Nanobody design against an aspartyl-tRNA synthetase

The target is aspartyl-tRNA synthetase from Hyphomicrobiales, possibly a single domain of it: MAGALWIGNVTGLPVPRFVSVKSKPANVRVGPGVRYPLQWTFVRRFVPVEVTAEFGQWRRVRDWDGSEGWILGAFLSGRRTALVAPWQHGKTAPLRSRAASAARVVAQLQDKVLVSVEGCDGRWCEVRVKGKDGFVRQTQLWGVYPGEKI

The starting nanobody, numbered sequentially like the target: QVQLQESGGGLVQAGGSLRLSCAASEHLSAGMVLGWFRQAPGKEREFVAAITNWGDDTYYADSVKGRFTISRDNAKRTQYLQMSSLKPEDTAVYYCAAQGLFMVYIGPRSWKYWGQGTQVTVSS

Backbone model:
């Protein structure tokens, strides 16, 4: 897995890794404990985040824009999700019928749309969004690593 | 490149009502959160309210719950803050804001887009 530096001593899972937020609401704090002040609150389920550290029941997470904070591990799920090209503003990414550049475009996905990741072959991910299935280039998603197979 | 413009501020007596509006210059990305902050003289800018892009979830600071209502009209690219039962301590410059995906920051530093502010003054 690209970018993995360590195996988490609490979970035995890679650090860093992508996960998603299963709880709504889910509070994010400046440190690993309920005594630390809140920084923000996730208000949507299954937002992708990157776990960058583990401490007890707490996980340090990074969002797509680089903001970091601590969240209870119980608020996270191993379910993989991604955001469509959140670094781009006002642009779309094609959702294709097959994992190929020549495949028919079945929809245009706006930047920052939340998708469920069903699988990735290292270049293309199969995603589900609003009842549609299709394929998006892996480089157009935040929530998967370059070359990652899922 | 998103520009936000507030309107509707002014002077109102305690117990009164006021509606603030905020127009965006272009469509906001899916999942972006819109919100309001306020700043009284000599104090830090504080969170007031937030609403998701789809308008299906709202969040309020404890100090305004039950008195303020945030809403949005995506066709007009406009959000609104309906303020009722106003108190002198609600006196502040109110700022419209927009920021990243699916989260409500309590502090202002993570909000990317800001309006210029509109003054609300509540007299006793």
């Amino acid at each position: 897995m690209a970018g993995a530096l360590w195996i988490g001593n609490v979970t035995g899972l890679p650090v860093p890794r992508f996960v998603s937020v299963k709880s709504k609401p889910a509070n994010v704090r400046v440190g690993p404990g309920v005594r630390y002040p809140l920084q923000w609150t996730f208000v949507r389920r299954f937002v992708p985040v990157e776990v960058t550290a583990e401490f007890g029941q707490w996980r340090r997470v990074r969002d797509w824009d680089g903001s970091e904070g601590w969240i209870l591990g119980a608020f996270l799920s191993g379910r993989r999700t991604a955001l469509v090209a959140p670094w781009q503003h006002g642009k779309t990414a094609p959702l294709r019928s097959r994992a190929a550049s020549a495949a028919r475009v079945v929809a245009q996905l706006q930047d920052k749309v939340l998708v469920s990741v069903e699988g990735c072959d290292g270049r293309w991910c199969e995603v589900r969004v609003k009842g549609k299935d299709g394929f998006v280039r892996q480089t157009q998603l935040w929530g998967v690593y370059p070359g990652e197979k899922i | 490149q998103v520009q936000l413009q507030e309107s509707g501020g002014g002077l109102v007596q305690a117990g009164g009502s006021l509606r603030l509006s905020c127009a965006a210059s272009e469509h906001l990305s899916a999942g972006m959160v819109l919100g309001w902050f306020r700043q009284a003289p000599g104090k830090e800018r504080e969170f007031v309210a937030a609403i998701t892009n789809w308008g299906d979830d709202t969040y309020y600071a404890d100090s305004v719950k039950g008195r303020f209502t945030i809403s949005r009209d995506n066709a007009k690219r406009t959000q609104y803050l309906q303020m009722s039962s106003l108190k002198p301590e609600d006196t502040a410059v109110y700022y419209c804001a927009a920021q990243g995906l699916f989260m409500v920051y309590i502090g202002p530093r993570s909000w990317k887009y800001w309006g210029q502010g509109t003054q609300v003054t509540v007299s006793s």

All structures and outcomes here are model predictions, not experimental results.

Step 1. Binder CDR3 residue Phe102 pairs backbones with target Val43 and touches Arg44, Val47 and Leu114, while binder Met103 rests against target Trp40, Phe42 and Asp63. What do Phe102Tyr and Met103Arg do? Prediction: The design ranks far better and becomes the best design so far. Tyr102 keeps the pairing and adds a hydrogen bond to the backbone of target Lys112. Arg103 keeps the aromatic contacts, forms salt bridges with target Asp63 and Asp65, and hydrogen-bonds to Ser67. Matching this acidic patch probably helps, though neither substitution is tested alone.

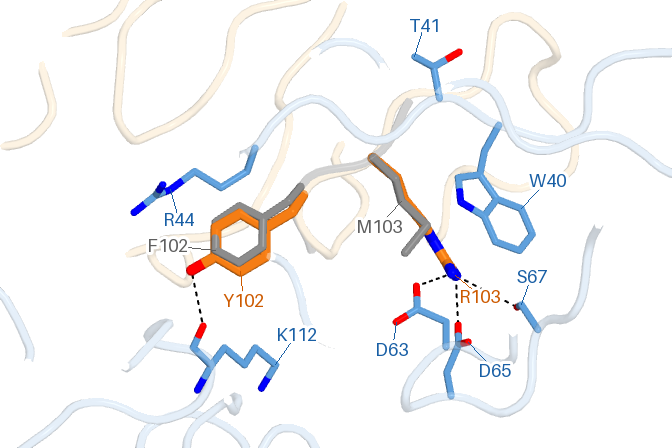
Phe102Tyr and Met103Arg, with old side chains gray, new ones orange, and target residues including Asp63, Asp65 and Lys112 blue. Here and below, any dashes link polar atoms that lie close in one sampled model; the text follows the consensus of the predictions, so the two can differ.

Step 2. Binder Ser29 in CDR1 grazes target His89, Asp111 and Lys112, and binder Tyr59 in CDR2 touches target Val43. How do Ser29Tyr and Tyr59Leu fare? Prediction: The effect is strongly negative. Tyr29 meets target His89, and Leu59 reaches Pro25, Thr41 and Val43. These contacts do not explain the drop.

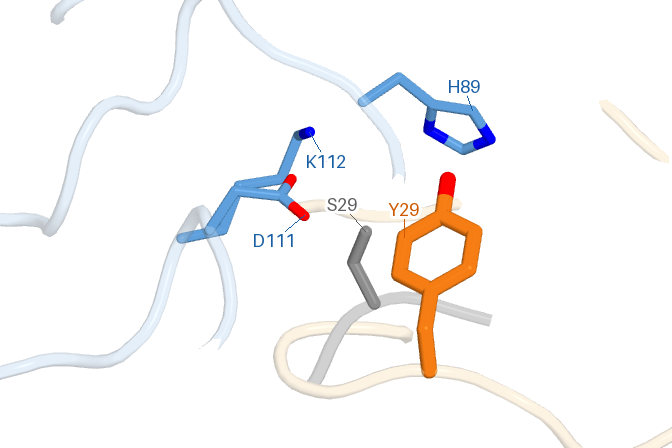
Ser29Tyr beside target His89, Asp111 and Lys112.

Step 3. Binder Arg103 bridges to the target's aspartates, and binder Tyr105 lies against target Gln39 and Trp40. What follows from Arg103Ser and Tyr105Val? Prediction: This pair ranks far worse. Ser103 touches only target Phe42, and Val105 only Trp40. The lost salt bridges are a likely cause.

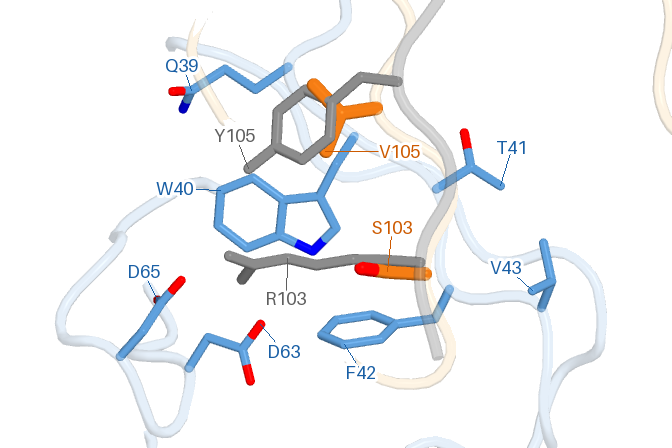
Arg103Ser and Tyr105Val near target Trp40, Phe42, Asp63 and Asp65.

Step 4. Binder Trp54 contacts target Val43 and Arg44, while binder Tyr102 sits among target Arg44, Val47 and Leu83. What happens with Trp54Tyr and Tyr102Gln? Prediction: The design ranks far worse and cannot be placed reliably on the target. Glutamine may be a poor replacement for a ring in this largely nonpolar site.

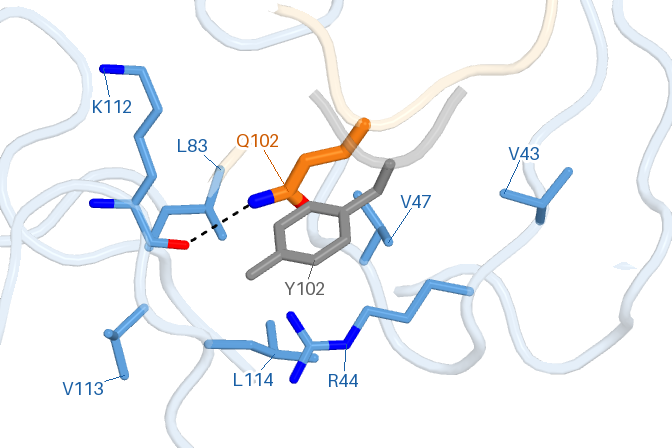
Tyr102Gln with target Arg44, Val47 and Leu83.

Step 5. Binder Tyr59 touches target Val43, and binder Leu101 in CDR3 contacts target Trp64 and Lys112. What is the effect of Tyr59His and Leu101Tyr? Prediction: It is negative. His59 retains its contact, but Tyr101 keeps only target Trp64, and binder Trp54 loses target Val43 and Arg44. A bulky ring at 101 may shift the binder.

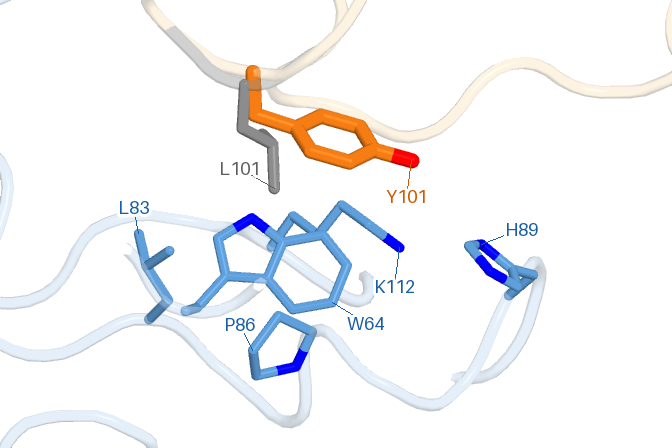
Leu101Tyr near target Trp64, Leu83 and Lys112.

Step 6. Binder Glu26 in CDR1 brushes target His89, and binder Thr52 in CDR2 meets target Val43. Where do Glu26Leu and Thr52Tyr lead? Prediction: They rank far worse, with no dependable binding geometry. Tyrosine might crowd target Val43, but the cause is unresolved.

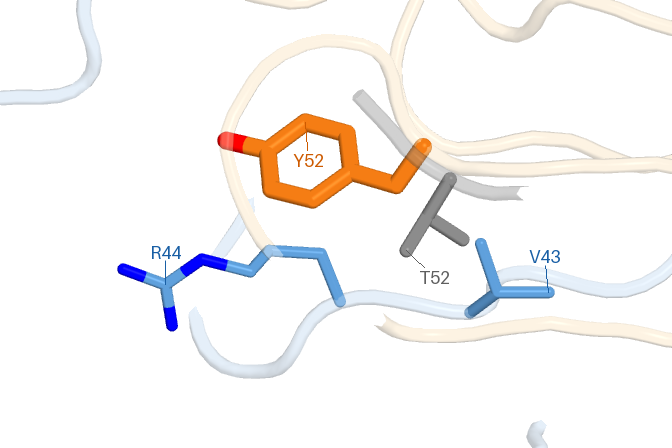
Thr52Tyr beside target Val43 and Arg44.

Step 7. Binder Tyr102 lies by target Arg44, Val47 and Leu83, and binder Tyr105 by target Gln39 and Trp40. How do Tyr102Asp and Tyr105Trp compare? Prediction: The effect is strongly negative, leaving the binder's placement uncertain. Despite the nearby arginine, burying aspartate among nonpolar side chains is probably costly.

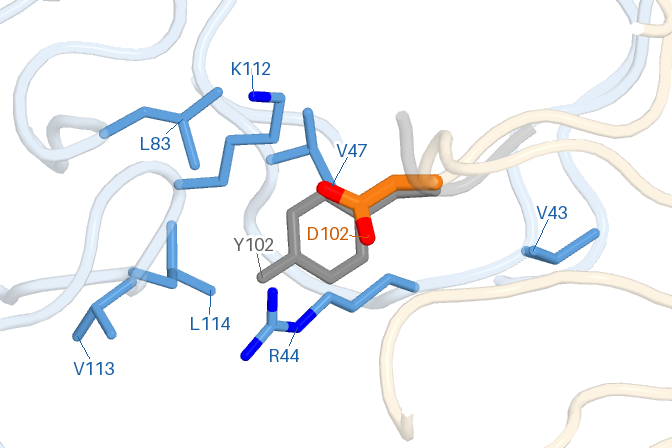
Tyr102Asp with target Arg44, Val47 and Leu83.

Step 8. With the same binder tyrosines at the same target sites, what about Tyr102Asn and Tyr105Lys? Prediction: The design ranks far worse, again without a reliable complex. Asparagine is neutral, which suggests that losing the ring at 102 matters beyond any question of charge.

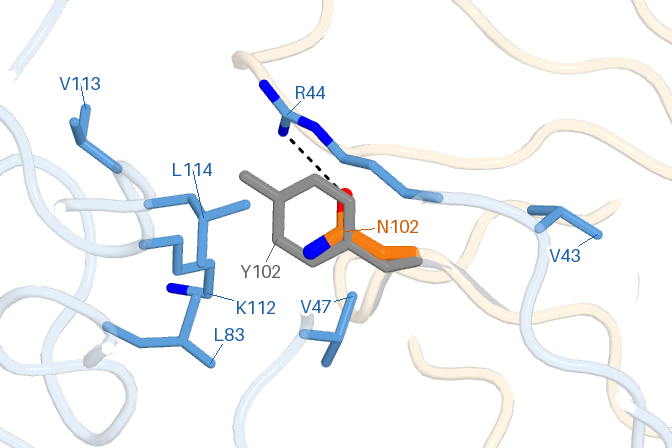
Tyr102Asn with target Arg44, Val47 and Leu83.

Step 9. Binder Tyr102 also hydrogen-bonds to the backbone of target Lys112, and binder Tyr105 still touches target Gln39 and Trp40. What comes of Tyr102Trp and Tyr105His? Prediction: They rank worse. Trp102 keeps target Val43, Arg44 and Val47 but loses Leu83 and the Lys112 bond. His105 touches only target Trp40, and binder Trp54 loses its contacts. The larger ring at 102 may fit less well.

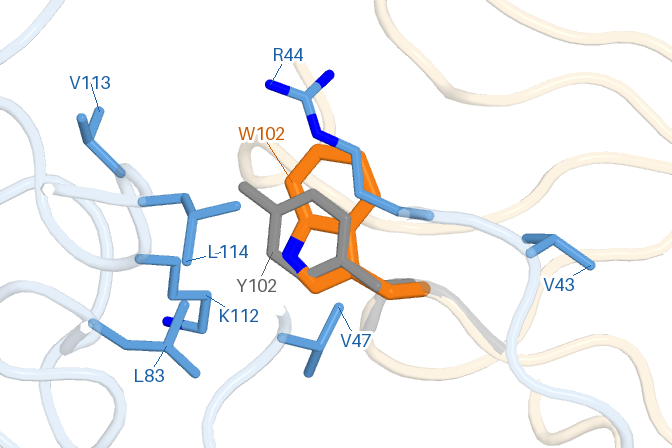
Tyr102Trp near target Val47, Leu83 and Lys112.

Step 10. In the binder's CDR2, Asp57 forms a salt bridge with target Lys24, and Tyr59 touches target Val43. What do Asp57Trp and Tyr59Met bring? Prediction: The ranking is about unchanged, and neither is kept. Trp57 trades the salt bridge for contact with target Val43, while Met59 makes no lasting contact. Gains and losses may cancel.

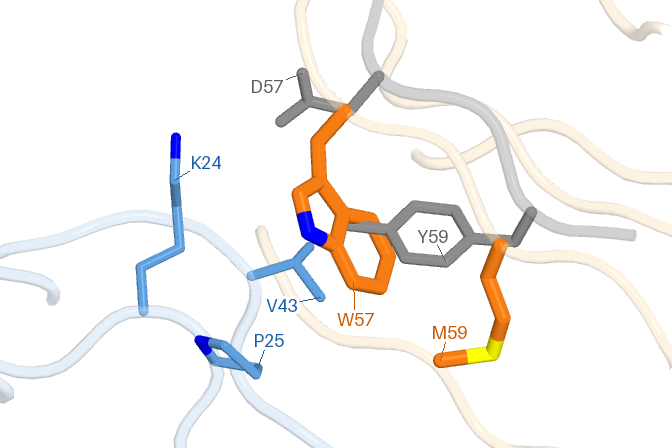
Asp57Trp and Tyr59Met near target Lys24, Pro25 and Val43.

Step 11. Binder Leu101 contacts target Trp64 and Lys112, and binder Tyr105 contacts target Gln39 and Trp40. How do Leu101Pro and Tyr105Ser fare? Prediction: The effect is strongly positive, and both carry forward. Pro101 adds target Leu83, while Ser105 only grazes its neighbors. Binder Ile106 gains backbone pairing with target Gln39, binder Met32 reaches target Lys112, and binder Tyr113 hydrogen-bonds to target His89. Proline's rigidity, serine's small size, or both may help CDR3 settle.

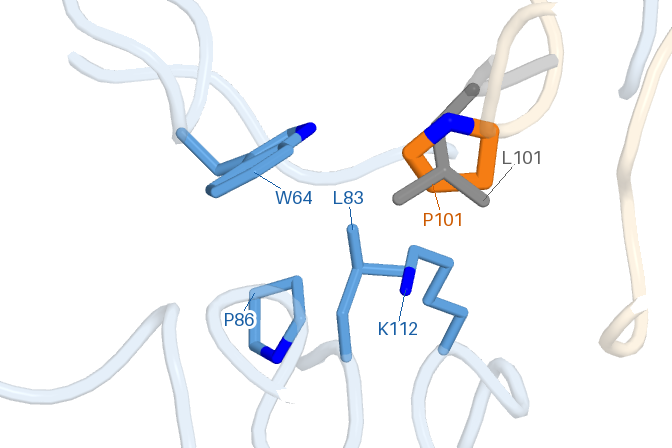
Leu101Pro with target Trp64, Leu83 and Lys112.

Step 12. Binder Gly55 in CDR2 has no stable contact, while binder Ile106 touches target Leu38 and Gln39. What happens with Gly55Asp and Ile106Tyr? Prediction: The design ranks better and is now the best design so far. Asp55 forms a salt bridge with target Lys24. Tyr106 keeps the backbone pairing, spreads across target Leu38 to Thr41, and hydrogen-bonds to Thr41. Binder Gly100 also gains a backbone hydrogen bond to target Trp64. Both charge pairing and wider coverage plausibly contribute.

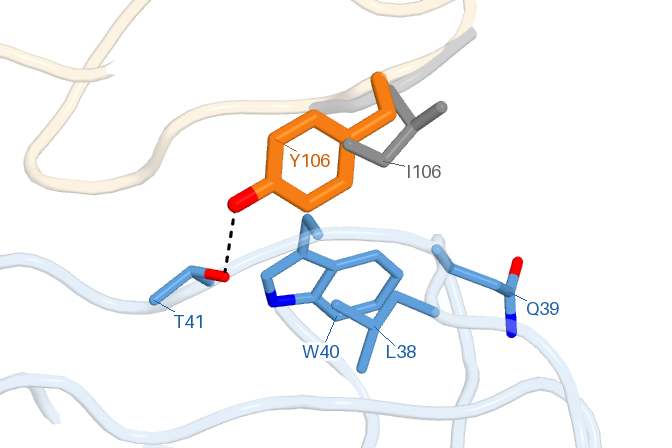
Ile106Tyr along target Leu38, Gln39, Trp40 and Thr41.

Step 13. Binder Arg103 engages target Trp40, Phe42, Asp63, Asp65 and Ser67, and the binder's own Lys112 touches target His89. What follows from Arg103Tyr and Lys112Tyr? Prediction: The effect is strongly negative. Tyr112 keeps target His89, but Tyr103 retains only the aromatic partners, and binder Thr52 loses target Val43. Ring contacts apparently cannot replace the salt bridges.

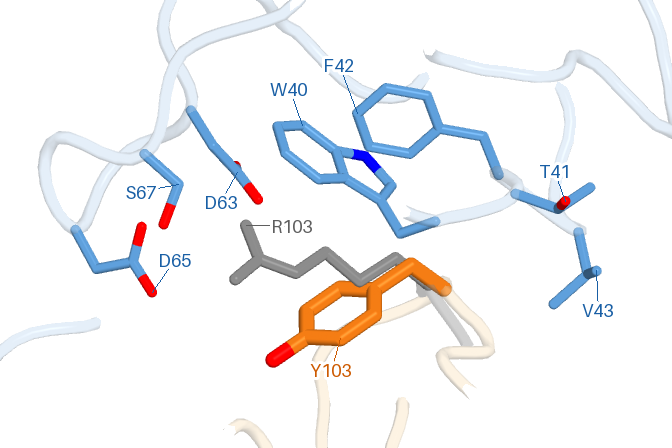
Arg103Tyr with target Trp40, Phe42, Asp63 and Asp65.

Step 14. Binder Ser29 now hydrogen-bonds to target Asp111, and binder Tyr59 touches target Val43. What is the effect of Ser29Phe and Tyr59Phe? Prediction: It is roughly neutral, and neither is retained. Phe29 loses steady contact, while Phe59 adds target Thr41. Binder Gly100 and Pro101 lose target Trp64, and binder Met32 loses target Lys112. The Ser29 bond seems dispensable.

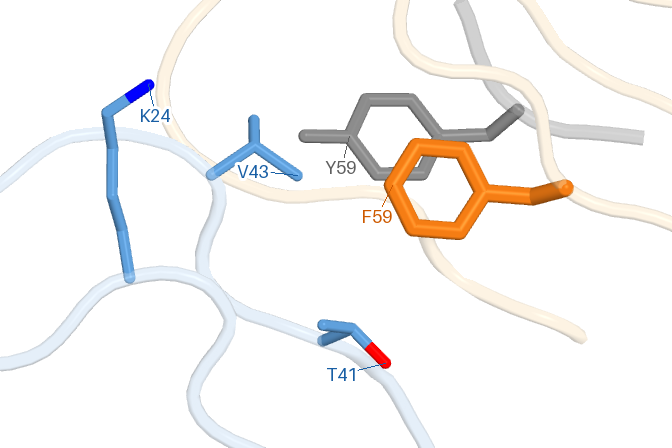
Tyr59Phe near target Lys24, Thr41 and Val43.

Step 15. Binder Asp57 pairs with target Lys24, and binder Arg103 with target Asp63 and Asp65. How do Asp57Glu and Arg103Leu compare? Prediction: They rank worse. Glu57 preserves its salt bridge, but Leu103 keeps only target Trp40 and Phe42, and binder Thr52 and Gly100 lose contacts. The missing charge at 103 is the likelier cause.

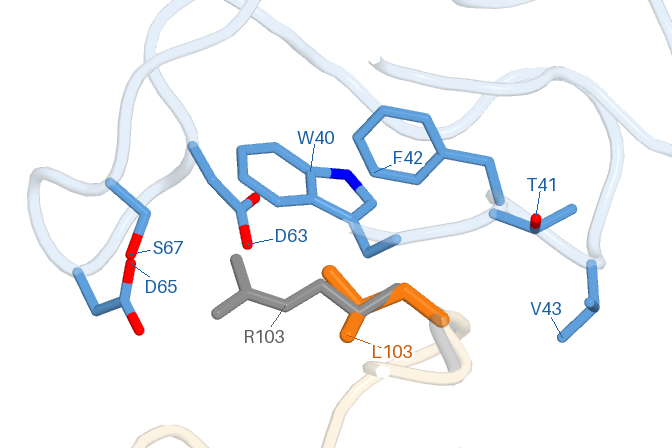
Arg103Leu with target Trp40, Phe42, Asp63 and Asp65.

Step 16. Binder Tyr102 occupies its nonpolar site and bonds to the backbone of target Lys112, while binder Ser110 skims target Asp65 and Ser67. What do Tyr102Phe and Ser110Lys do? Prediction: The design ranks about the same and is not adopted. Phe102 loses the Lys112 bond but keeps its other contacts, and Lys110 hydrogen-bonds to target Ser67. Binder Ser29 and Gly100 lose hydrogen bonds. The ring at 102 seems more important than its hydroxyl, although Lys110 could be compensating.

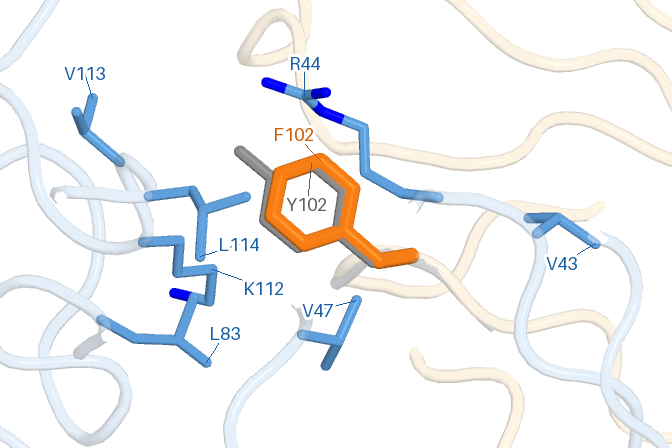
Tyr102Phe with target Val47, Leu83, Lys112 and Leu114.

Step 17. Binder Arg103 holds the target's acidic patch, and binder Tyr106 covers target Leu38 to Thr41. Where do Arg103Ser and Tyr106Arg lead? Prediction: They rank far worse. Ser103 keeps only target Trp40 and Phe42, and Arg106 only the backbone pairing with Gln39. Binder Met32, Gly100 and Pro101 also lose contacts. Both substitutions probably contribute.

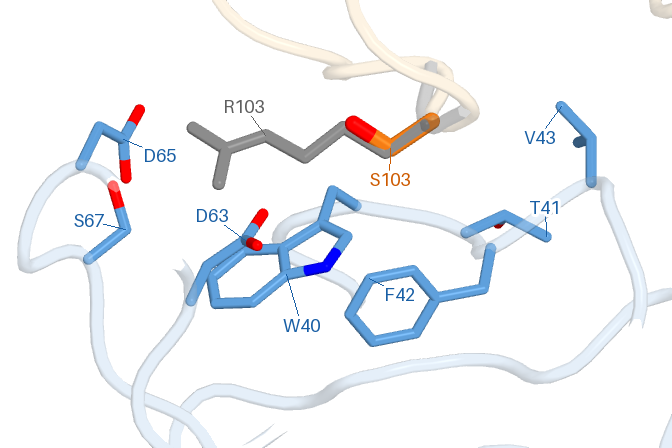
Arg103Ser with target Trp40, Phe42, Asp63 and Asp65.

The best design overall comes from step 12 and carries Gly55Asp, Leu101Pro, Phe102Tyr, Met103Arg, Tyr105Ser and Ile106Tyr. It ranks far better than the start, with a confidently predicted interface: QVQLQESGGGLVQAGGSLRLSCAASEHLSAGMVLGWFRQAPGKEREFVAAITNWDDDTYYADSVKGRFTISRDNAKRTQYLQMSSLKPEDTAVYYCAAQGPYRVSYGPRSWKYWGQGTQVTVSS

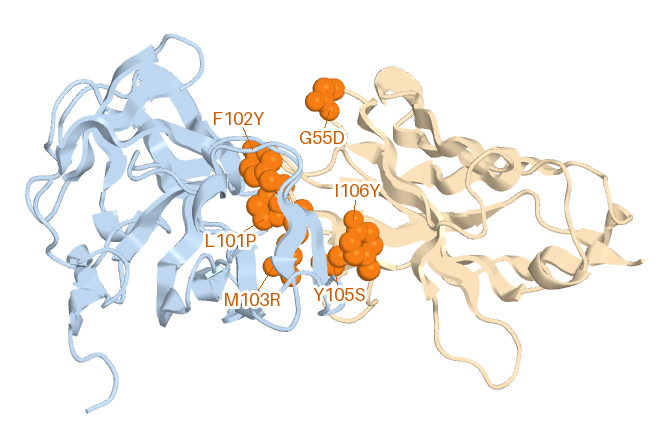
The final complex, with the target pale blue, the binder pale orange, and side chains that differ from the start as orange spheres.

What does this target want from a binder? The predictions favor a CDR3 that runs alongside the target's strand, with binder residues 102, 104 and 106 pairing backbones with target Val43, Thr41 and Gln39. At binder position 102 they favor tyrosine or phenylalanine against target Val47, Leu83 and Leu114. At 103 they favor arginine, which spans target Trp40 and Phe42 and reaches Asp63 and Asp65. The best design also combines proline at 101 with serine at 105, and tyrosine at 106 with an aspartate at 55 facing target Lys24.

The predictions disfavor designs with an uncharged residue at binder position 103, or with aspartate, asparagine, glutamine or tryptophan at 102. Tyrosine at 52 or 101 and arginine at 106 also appear only in designs that rank worse. Because every step changes two residues, these preferences remain inferences.